User: The target is prefoldin subunit alpha: MSLGGGGQQQLQQLSQEIQAIEEEVEELEADVASLRQEQTEIEEAKEALDVLETGATVQVPLGGDAYVRAEVKDMDEVVVSLGGGYAAEQDSDAAASVLDEKKATIDGRIDDVQAEIADLSEEAEQLEQQAQQAQQQMMQQQMQAQQQPQDGEQ
The starting nanobody is: QVQLQESGGGLVQAGGSLRLSCAASGSVEDISVMGWYRQAPGKQRELVAAITTRGLAVYANSVKGRFTISRDNAANTVYLQMNSLKPEDTAVYYCNVRVRIDWDDKARYWGQGTQVTVSS

Predicted complex (target, then binder):
């Protein structure tokens, strides 16, 4: 690429494009972290299903180190959100199976976001290589301009 | 592997109090439910209280209102505050920890047990 005074503008444009990609990758990495937090919450729900029995006395956290005591009414009526604002009542084993399916769906979403991150990172790598080539060509032209008078001394 | 260190048992008069503690070490980042079970002579081991990582606690009906379970997730330690003790609470108390190995696999680890004796 032959670059004179315009090469600095091209390097600036490439740098801006690389920065935009890096910002998008950061957002996607935050999305992955949020999805993994959802999986943690699902696993914590399964922890609760492991210990709950009909008729058991429970202490339910409200947040802020506050709790309420309750009695489990019926573990054959566990409510699990199915998405779209709908929920179903299921027994404890069926609820655990639905929660496992929700976790597996989130695994697929994580894989999809990570594939997008990989594609963007490859694009940023290609732009970085273009910027390096443009910079090297600029330095080479500057050295040739200085060396042409020096080579006349041969 | 999880290792459990129990403490706090002993002899106490009826109406008295004891506090049990159980510290977990080893592969502690996979710990889920922590709890206490007890076994009186000639009886099966029974759940006393258990607590999830989010603080949901469950109690046997025989101890509700008298016992309080809590946990310190940073220290991987579970506590059982036992108030208004009765002779019927006399048993060996065992710490129990559940560990998530995989989505489908769970392991349970038990402490050595600590004797609680409540005299009339």
């Amino acid at each position: 690429m032959s670059l004179g005074g315009g090469g600095q503008q091209q390097l600036q444009q490439l740098s801006q494009e690389i920065q935009a990609i890096e910002e998008e990758v950061e957002e996607l990495e935050a999305d992955v972290a949020s999805l993994r937090q959802e999986q943690t919450e699902i696993e914590e729900a399964k922890e609760a299903l492991d210990v709950l029995e009909t008729g058991a006395t429970v202490q339910v956290p409200l947040g802020g180190d506050a709790y309420v005591r309750a009695e489990v009414k019926d573990m054959d009526e566990v409510v699990v959100s199915l998405g779209g604002g709908y929920a179903a009542e299921q027994d404890s084993d069926a609820a655990a199976s639905v929660l496992d399916e929700k976790k597996a769906t989130i695994d697929g979403r994580i894989d999809d976001v990570q594939a997008e991150i990989a594609d963007l990172s490859e694009e940023a790598e290609q732009l970085e290589q273009q910027a390096q080539q443009a910079q090297q060509q600029m330095m080479q032209q500057q050295m040739q301009a200085q060396q042409q008078p020096q080579d006349g001394e041969q | 592997q999880v290792q459990l260190q129990e403490s706090g048992g002993g002899l106490v008069q009826a109406g008295g109090s004891l506090r049990l503690s159980c510290a977990a070490s080893g592969s502690v980042e996979d710990i889920s439910v922590m709890g206490w079970y007890r076994q009186a002579p000639g009886k099966q081991r029974e759940l006393v209280a258990a607590i999830t990582t989010r603080g949901l606690a469950v109690y046997a009906n025989s101890v509700k209102g008298r016992f309080t379970i809590s946990r310190d997730n940073a220290a991987n330690t579970v506590y059982l505050q036992m108030n208004s003790l009765k002779p019927e609470d006399t048993a060996v108390y065992y710490c129990n920890v559940r560990v998530r190995i995989d989505w489908d696999d769970k392991a349970r680890y038990w402490g050595q047990g600590t004797q609680v004796t409540v005299s009339s």
Where does it sit on the target?

Model: It lies across a helical stretch around target Glu44, Glu47 and Val51 and a nearby strand running through Thr57 and Gln59. Numbering is sequential along each chain, not an antibody scheme. The structures are modeled, so every effect on binding is a prediction, not a measurement.

User: What happens on changing binder Thr52 to Ser?

Model: This CDR2 threonine rests against target Glu47. The change is expected to reduce affinity sharply. No reliable pose emerges, so the cause is uncertain, but the lost methyl group may help seat the loop.

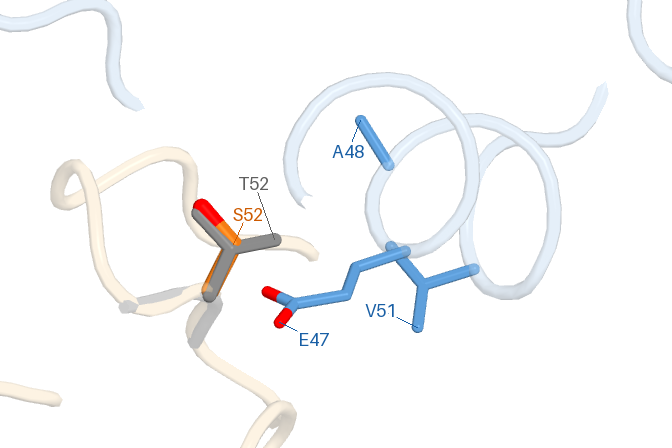
Thr52 to Ser near target Glu47, Ala48 and Val51, with the old side chain gray, the new one orange and target residues blue. The close-ups each come from a single predicted structure, whose polar contacts are dashed; the text follows the consensus of the predictions, so the two can differ.

User: And Leu56 to Tyr?

Model: Leu56, also in CDR2, nestles among target Ala48, Leu52, Val60 and Pro61. A large reduction in affinity is expected. The variant has no dependable placement, perhaps because a rigid ring with a polar tip fits this hydrophobic patch poorly.

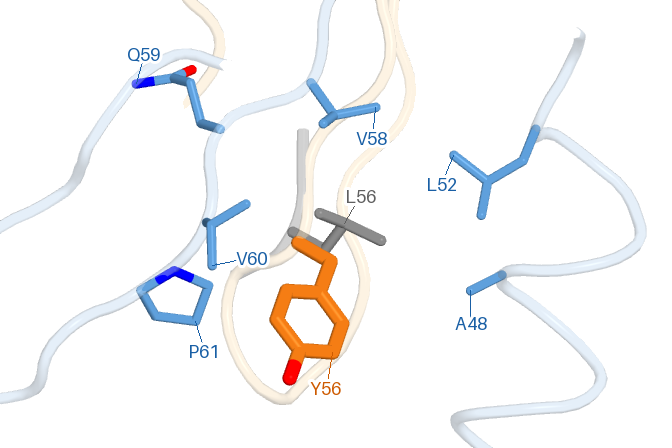
Leu56 to Tyr with target Ala48, Leu52, Val60 and Pro61.

User: What about binder Val58 to Ile?

Model: This CDR2 valine touches target Val51. Isoleucine is expected to reduce affinity greatly. The complex cannot be modeled with confidence, and there may simply be no room for another carbon.

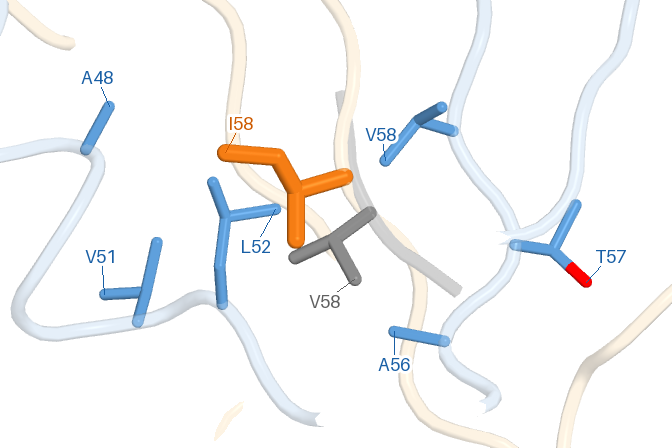
Binder Val58 to Ile with target Val51, Leu52 and Val58.

User: How does Ala57 to Leu fare?

Model: Ala57 in CDR2 makes a backbone hydrogen bond with target Gln59. The change is expected to enhance affinity, and this variant becomes the parent sequence. Leucine keeps the bond and lies against target Gln59 and Tyr67, probably covering surface that alanine cannot reach. Nearby contacts shift too, with binder Leu47 meeting target Val51 as binder Val33 leaves it.

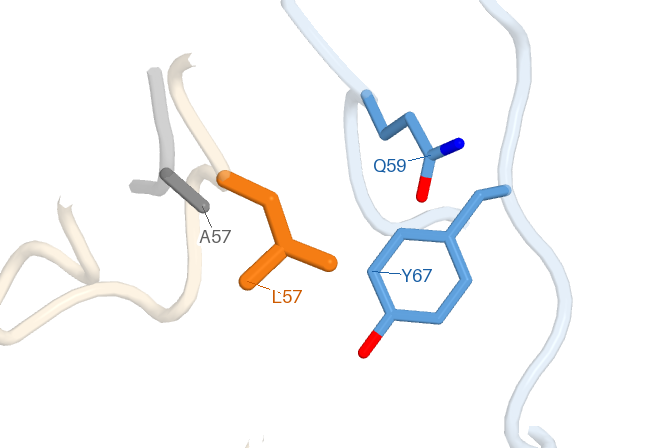
Ala57 to Leu with target Gln59 and Tyr67.

User: Suppose we change Ser32 to Glu and Leu56 to Ile.

Model: Ser32 in CDR1 only grazes target Glu47, while Leu56 now touches target Leu52, Val58 and Val60. Together the changes are expected to reduce affinity. Glu32 brings negative charge near target Glu44 and Glu47, and Ile56 keeps only target Val58. Repulsion, poorer packing or both could be responsible.

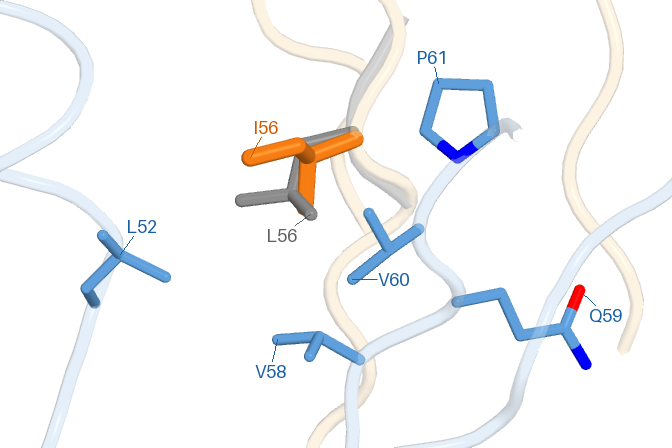
Leu56 to Ile with target Leu52, Val58 and Val60.

User: What does Arg98 to Glu do?

Model: In the parent sequence, this CDR3 arginine forms salt bridges with target Glu47 and Asp50. Reduced affinity is expected. Glutamate loses both bridges and sits close to Asp50, so attraction probably turns into repulsion, which rearranged neighboring side chains do not offset.

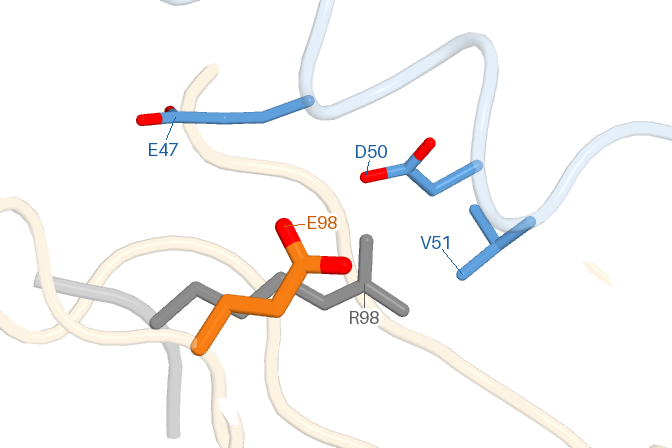
Arg98 to Glu with target Glu47, Asp50 and Val51.

User: And Arg54 to Pro?

Model: Arg54 in CDR2 pairs with target Glu41 and Glu44. Expected affinity is greatly reduced. No trustworthy pose is found, but proline cannot make those salt bridges and may also distort the loop.

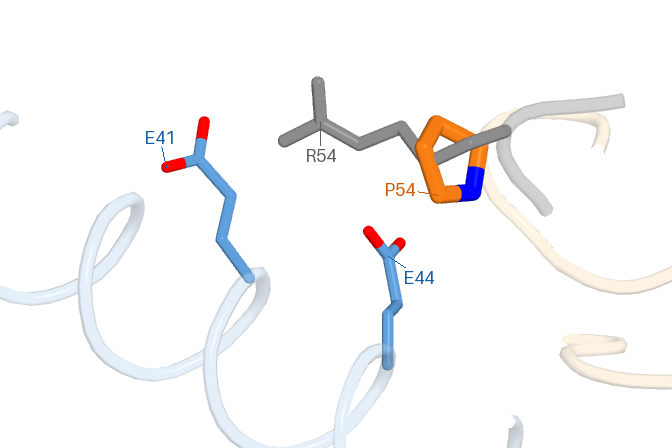
Arg54 to Pro with target Glu41 and Glu44.

User: What about Asp104 to Gly?

Model: Asp104 in CDR3 has a salt bridge to target Lys103, though it also lies near the negative target Asp107. The change is expected to reduce affinity. Glycine makes almost no contact, and binder Trp103 comes away from target Arg36. The bridge may outweigh the repulsion, or glycine may loosen the loop.

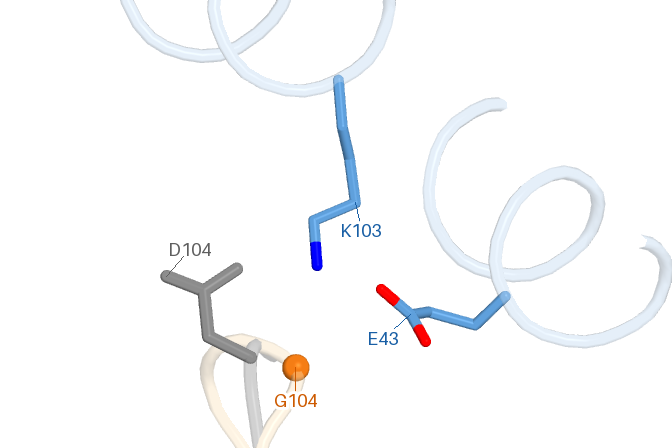
Asp104 to Gly with target Glu43 and Lys103.

User: How about Val33 to Ile with Asp102 to Asn?

Model: Val33 in CDR1 leans on target Glu47, and Asp102 in CDR3 has no lasting target contact. The pair is expected to enhance affinity, so both enter the parent sequence. Ile33 also reaches target Val51, and binder Arg100 gains a salt bridge to target Glu44. Asn102 still makes no stable contact but removes a negative charge from a binder facing an acidic surface. Either change could supply the benefit.

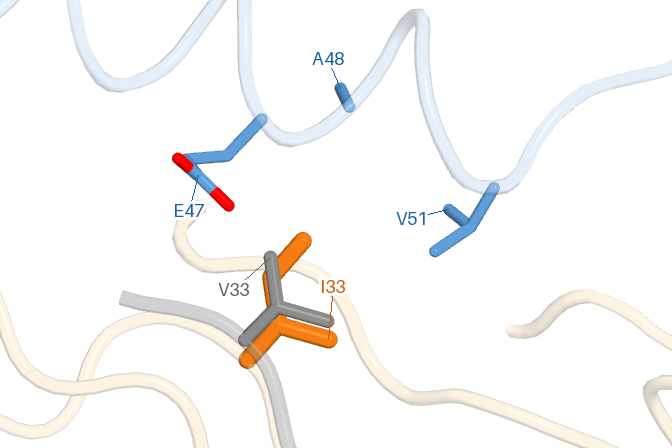
Val33 to Ile with target Glu47, Ala48 and Val51.

User: What if we combine Thr52 to Leu and Lys106 to Ser?

Model: Thr52 now touches target Ala48. Lys106 in CDR3 bridges to target Glu43 and Glu47 but is near the positive target Lys46. Affinity is expected to stay about the same, and the parent sequence stands. The new leucine touches target Ala48, Val51 and Leu52, while binder Ala50 loses target Val51. Ser106 hydrogen bonds to target Glu47. Both changes could be neutral, or they could cancel.

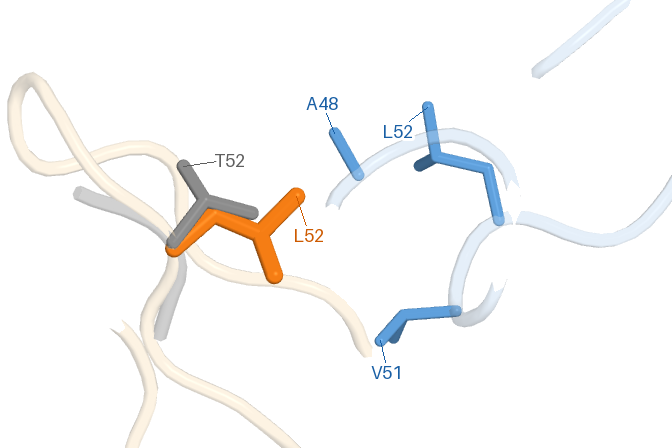
Binder Thr52 to Leu with target Ala48, Val51 and Leu52.

User: And Trp103 to Tyr with Asp105 to Pro?

Model: Both are in CDR3. Trp103 lies against target Arg36 and Gln39 and has a backbone hydrogen bond to target Lys103, whereas Asp105 has no consistent contact. This variant is expected to reduce affinity. Tyr103 merely brushes target Glu43, Pro105 adds no stable contact, and binder Asp104 loses its salt bridge. The smaller ring or a proline-stiffened backbone may displace the loop.

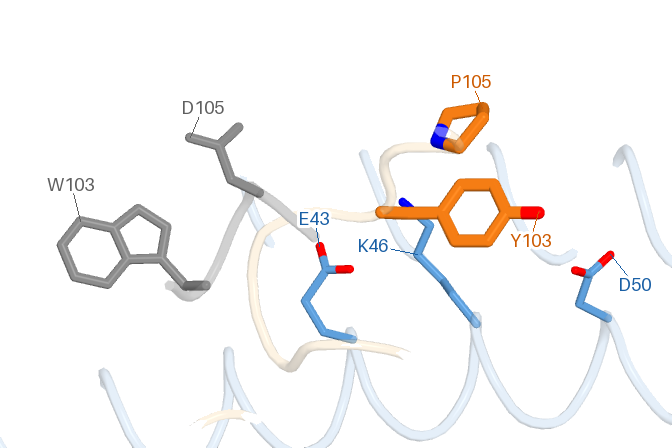
Trp103 to Tyr and Asp105 to Pro near target Glu43, Lys46 and Asp50, with the old binder laid onto the new pose.

User: What about Arg100 to His with Trp103 to Glu?

Model: Arg100 in CDR3 touches target Thr40 and pairs with target Glu44, and Trp103 has the contacts just described. The expected effect is reduced affinity. His100 hydrogen bonds to target Glu47 instead. Glu103 keeps the backbone bond but loses the ring's packing and approaches target Asp107, and binder Asp104 again loses its bridge. Lost charge pairing and lost packing are both plausible causes.

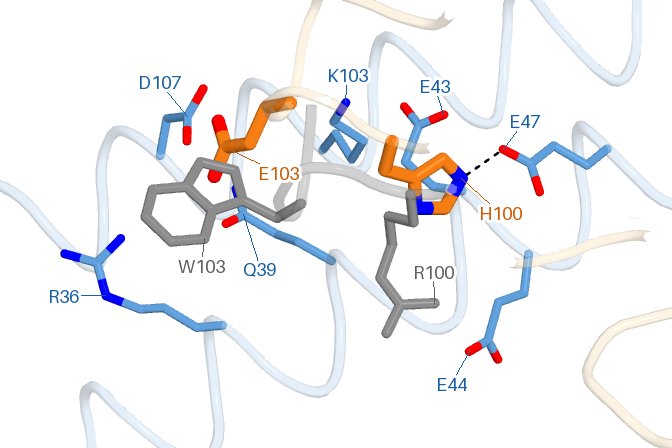
Arg100 to His and Trp103 to Glu with target Arg36, Gln39, Glu44, Glu47, Lys103 and Asp107.

User: How does Arg54 to Pro behave alongside Leu57 to Met?

Model: Arg54 bridges to target Glu41 and Glu44, and Leu57 engages target Gln59 and Tyr67. The combination is expected to reduce affinity severely. Met57 preserves leucine's contacts, while Pro54 has no salt bridges and only skims target Pro61. Proline is the likelier cause, given its effect alone in an earlier parent sequence.

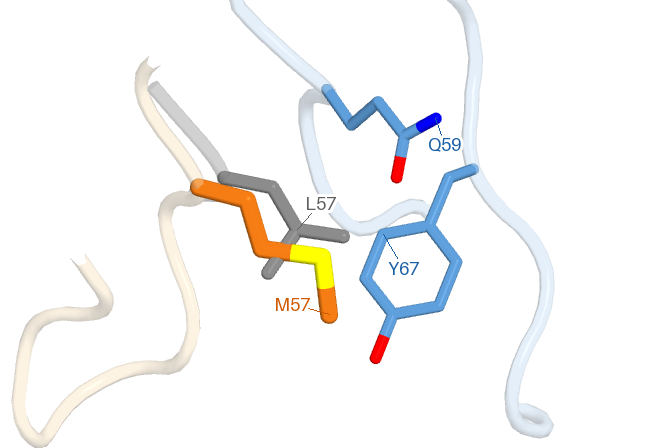
Leu57 to Met with target Gln59 and Tyr67.

User: What does Lys106 to Ser do by itself?

Model: Lys106 still pairs with target Glu43 and Glu47, close to target Lys46. Serine is expected to enhance affinity and joins the parent sequence. It hydrogen bonds to Glu47, which also gains a salt bridge from binder Arg100 and packing from binder Arg98, although binder Arg54 and Arg100 lose target Glu44. Relief of repulsion from Lys46 and easier access to Glu47 may explain the gain. The result also suggests that Thr52 to Leu cancels this benefit when the two are combined.

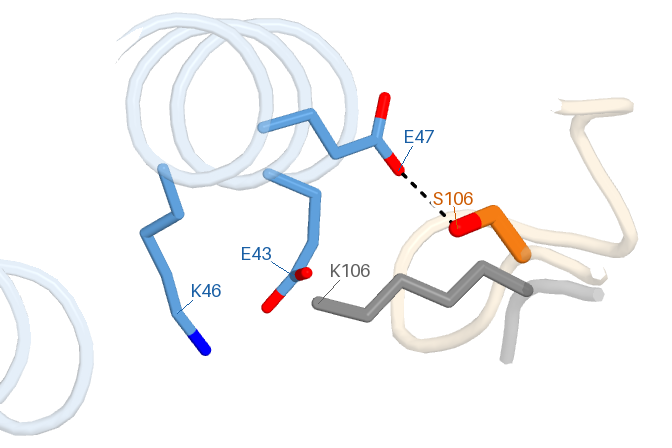
Lys106 to Ser with target Glu43, Lys46 and Glu47.

User: And Tyr59 to Ile with Arg100 to Lys?

Model: Tyr59 in CDR2 makes a backbone hydrogen bond with target Thr57 and rests on target Gln59, while Arg100 now pairs with target Glu47. A reduction in affinity is expected. Ile59 keeps the backbone bond but loses Gln59, and Lys100 switches to target Glu44. Either loss may matter, despite a new salt bridge from binder Lys64 to target Glu71.

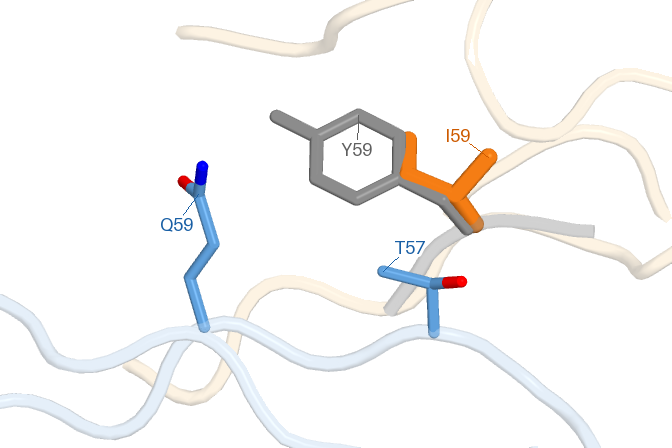
Tyr59 to Ile with target Thr57 and Gln59.

User: What about Leu56 to Glu with Tyr59 to His?

Model: Leu56 touches target Val58 and Val60, and Tyr59 holds target Thr57 and Gln59. These changes are expected to reduce affinity drastically. No convincing pose results. A charge in the hydrophobic patch is a plausible cause, though histidine may contribute.

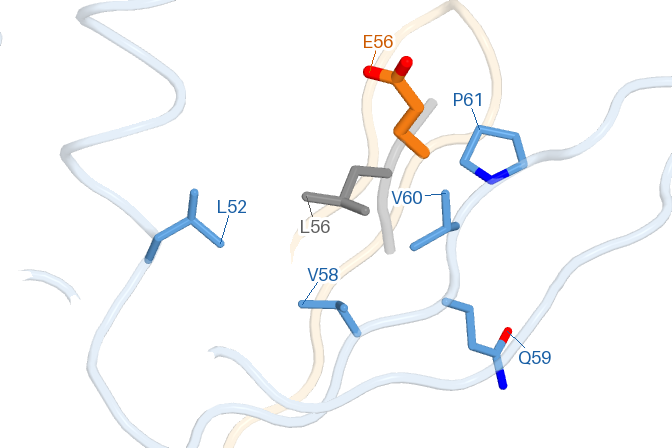
Leu56 to Glu near target Leu52, Val58 and Val60, with the variant laid onto the earlier design's pose.

User: Which design is best overall?

Model: It is the one carrying Val33 to Ile, Ala57 to Leu, Asp102 to Asn and Lys106 to Ser: QVQLQESGGGLVQAGGSLRLSCAASGSVEDISIMGWYRQAPGKQRELVAAITTRGLLVYANSVKGRFTISRDNAANTVYLQMNSLKPEDTAVYYCNVRVRINWDDSARYWGQGTQVTVSS
Its affinity is expected to be greatly enhanced over the start, and its modeled interface is moderately confident.

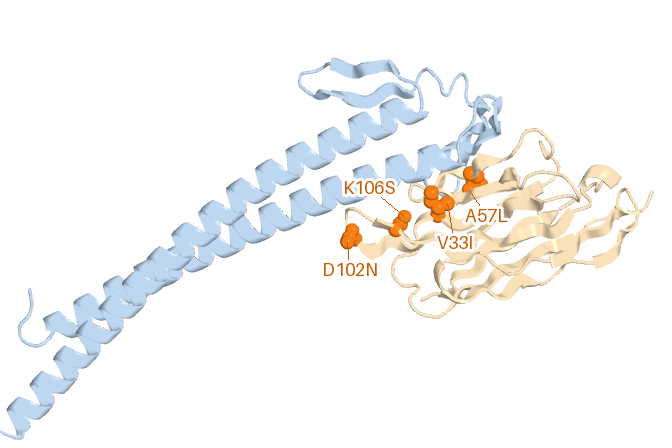
The whole final complex, with the target pale blue, the binder pale orange and side chains that differ from the start as orange spheres.

User: So what does this target want from a binder?

Model: The predictions favor a CDR2 that pairs its backbone with target Thr57 and Gln59 through binder positions 59 and 57. Leucine at 57 covers target Gln59 and Tyr67, and tyrosine at 59 adds packing. The fit around the hydrophobic patch appears tight, favoring binder Thr52, Leu56 and Val58 over even close relatives, although isoleucine at 56 appears only in a paired change.

Along the acidic helix, they favor arginine at binder positions 54, 98 and 100, facing target Glu41, Asp50 and Glu47, with a small polar serine at 106. Binder Trp103 suits target Arg36 and Gln39, and binder Asp104 suits target Lys103. Ile33 and Asn102 are supported only together.

The predictions argue against proline at binder position 54, glycine at 104, a bulky ring or probably a charge at 56, and new acidic side chains facing the target's carboxylates. Positive charge is not favored everywhere, since lysine at 106, near target Lys46, is expected to give lower affinity than serine despite its salt bridges.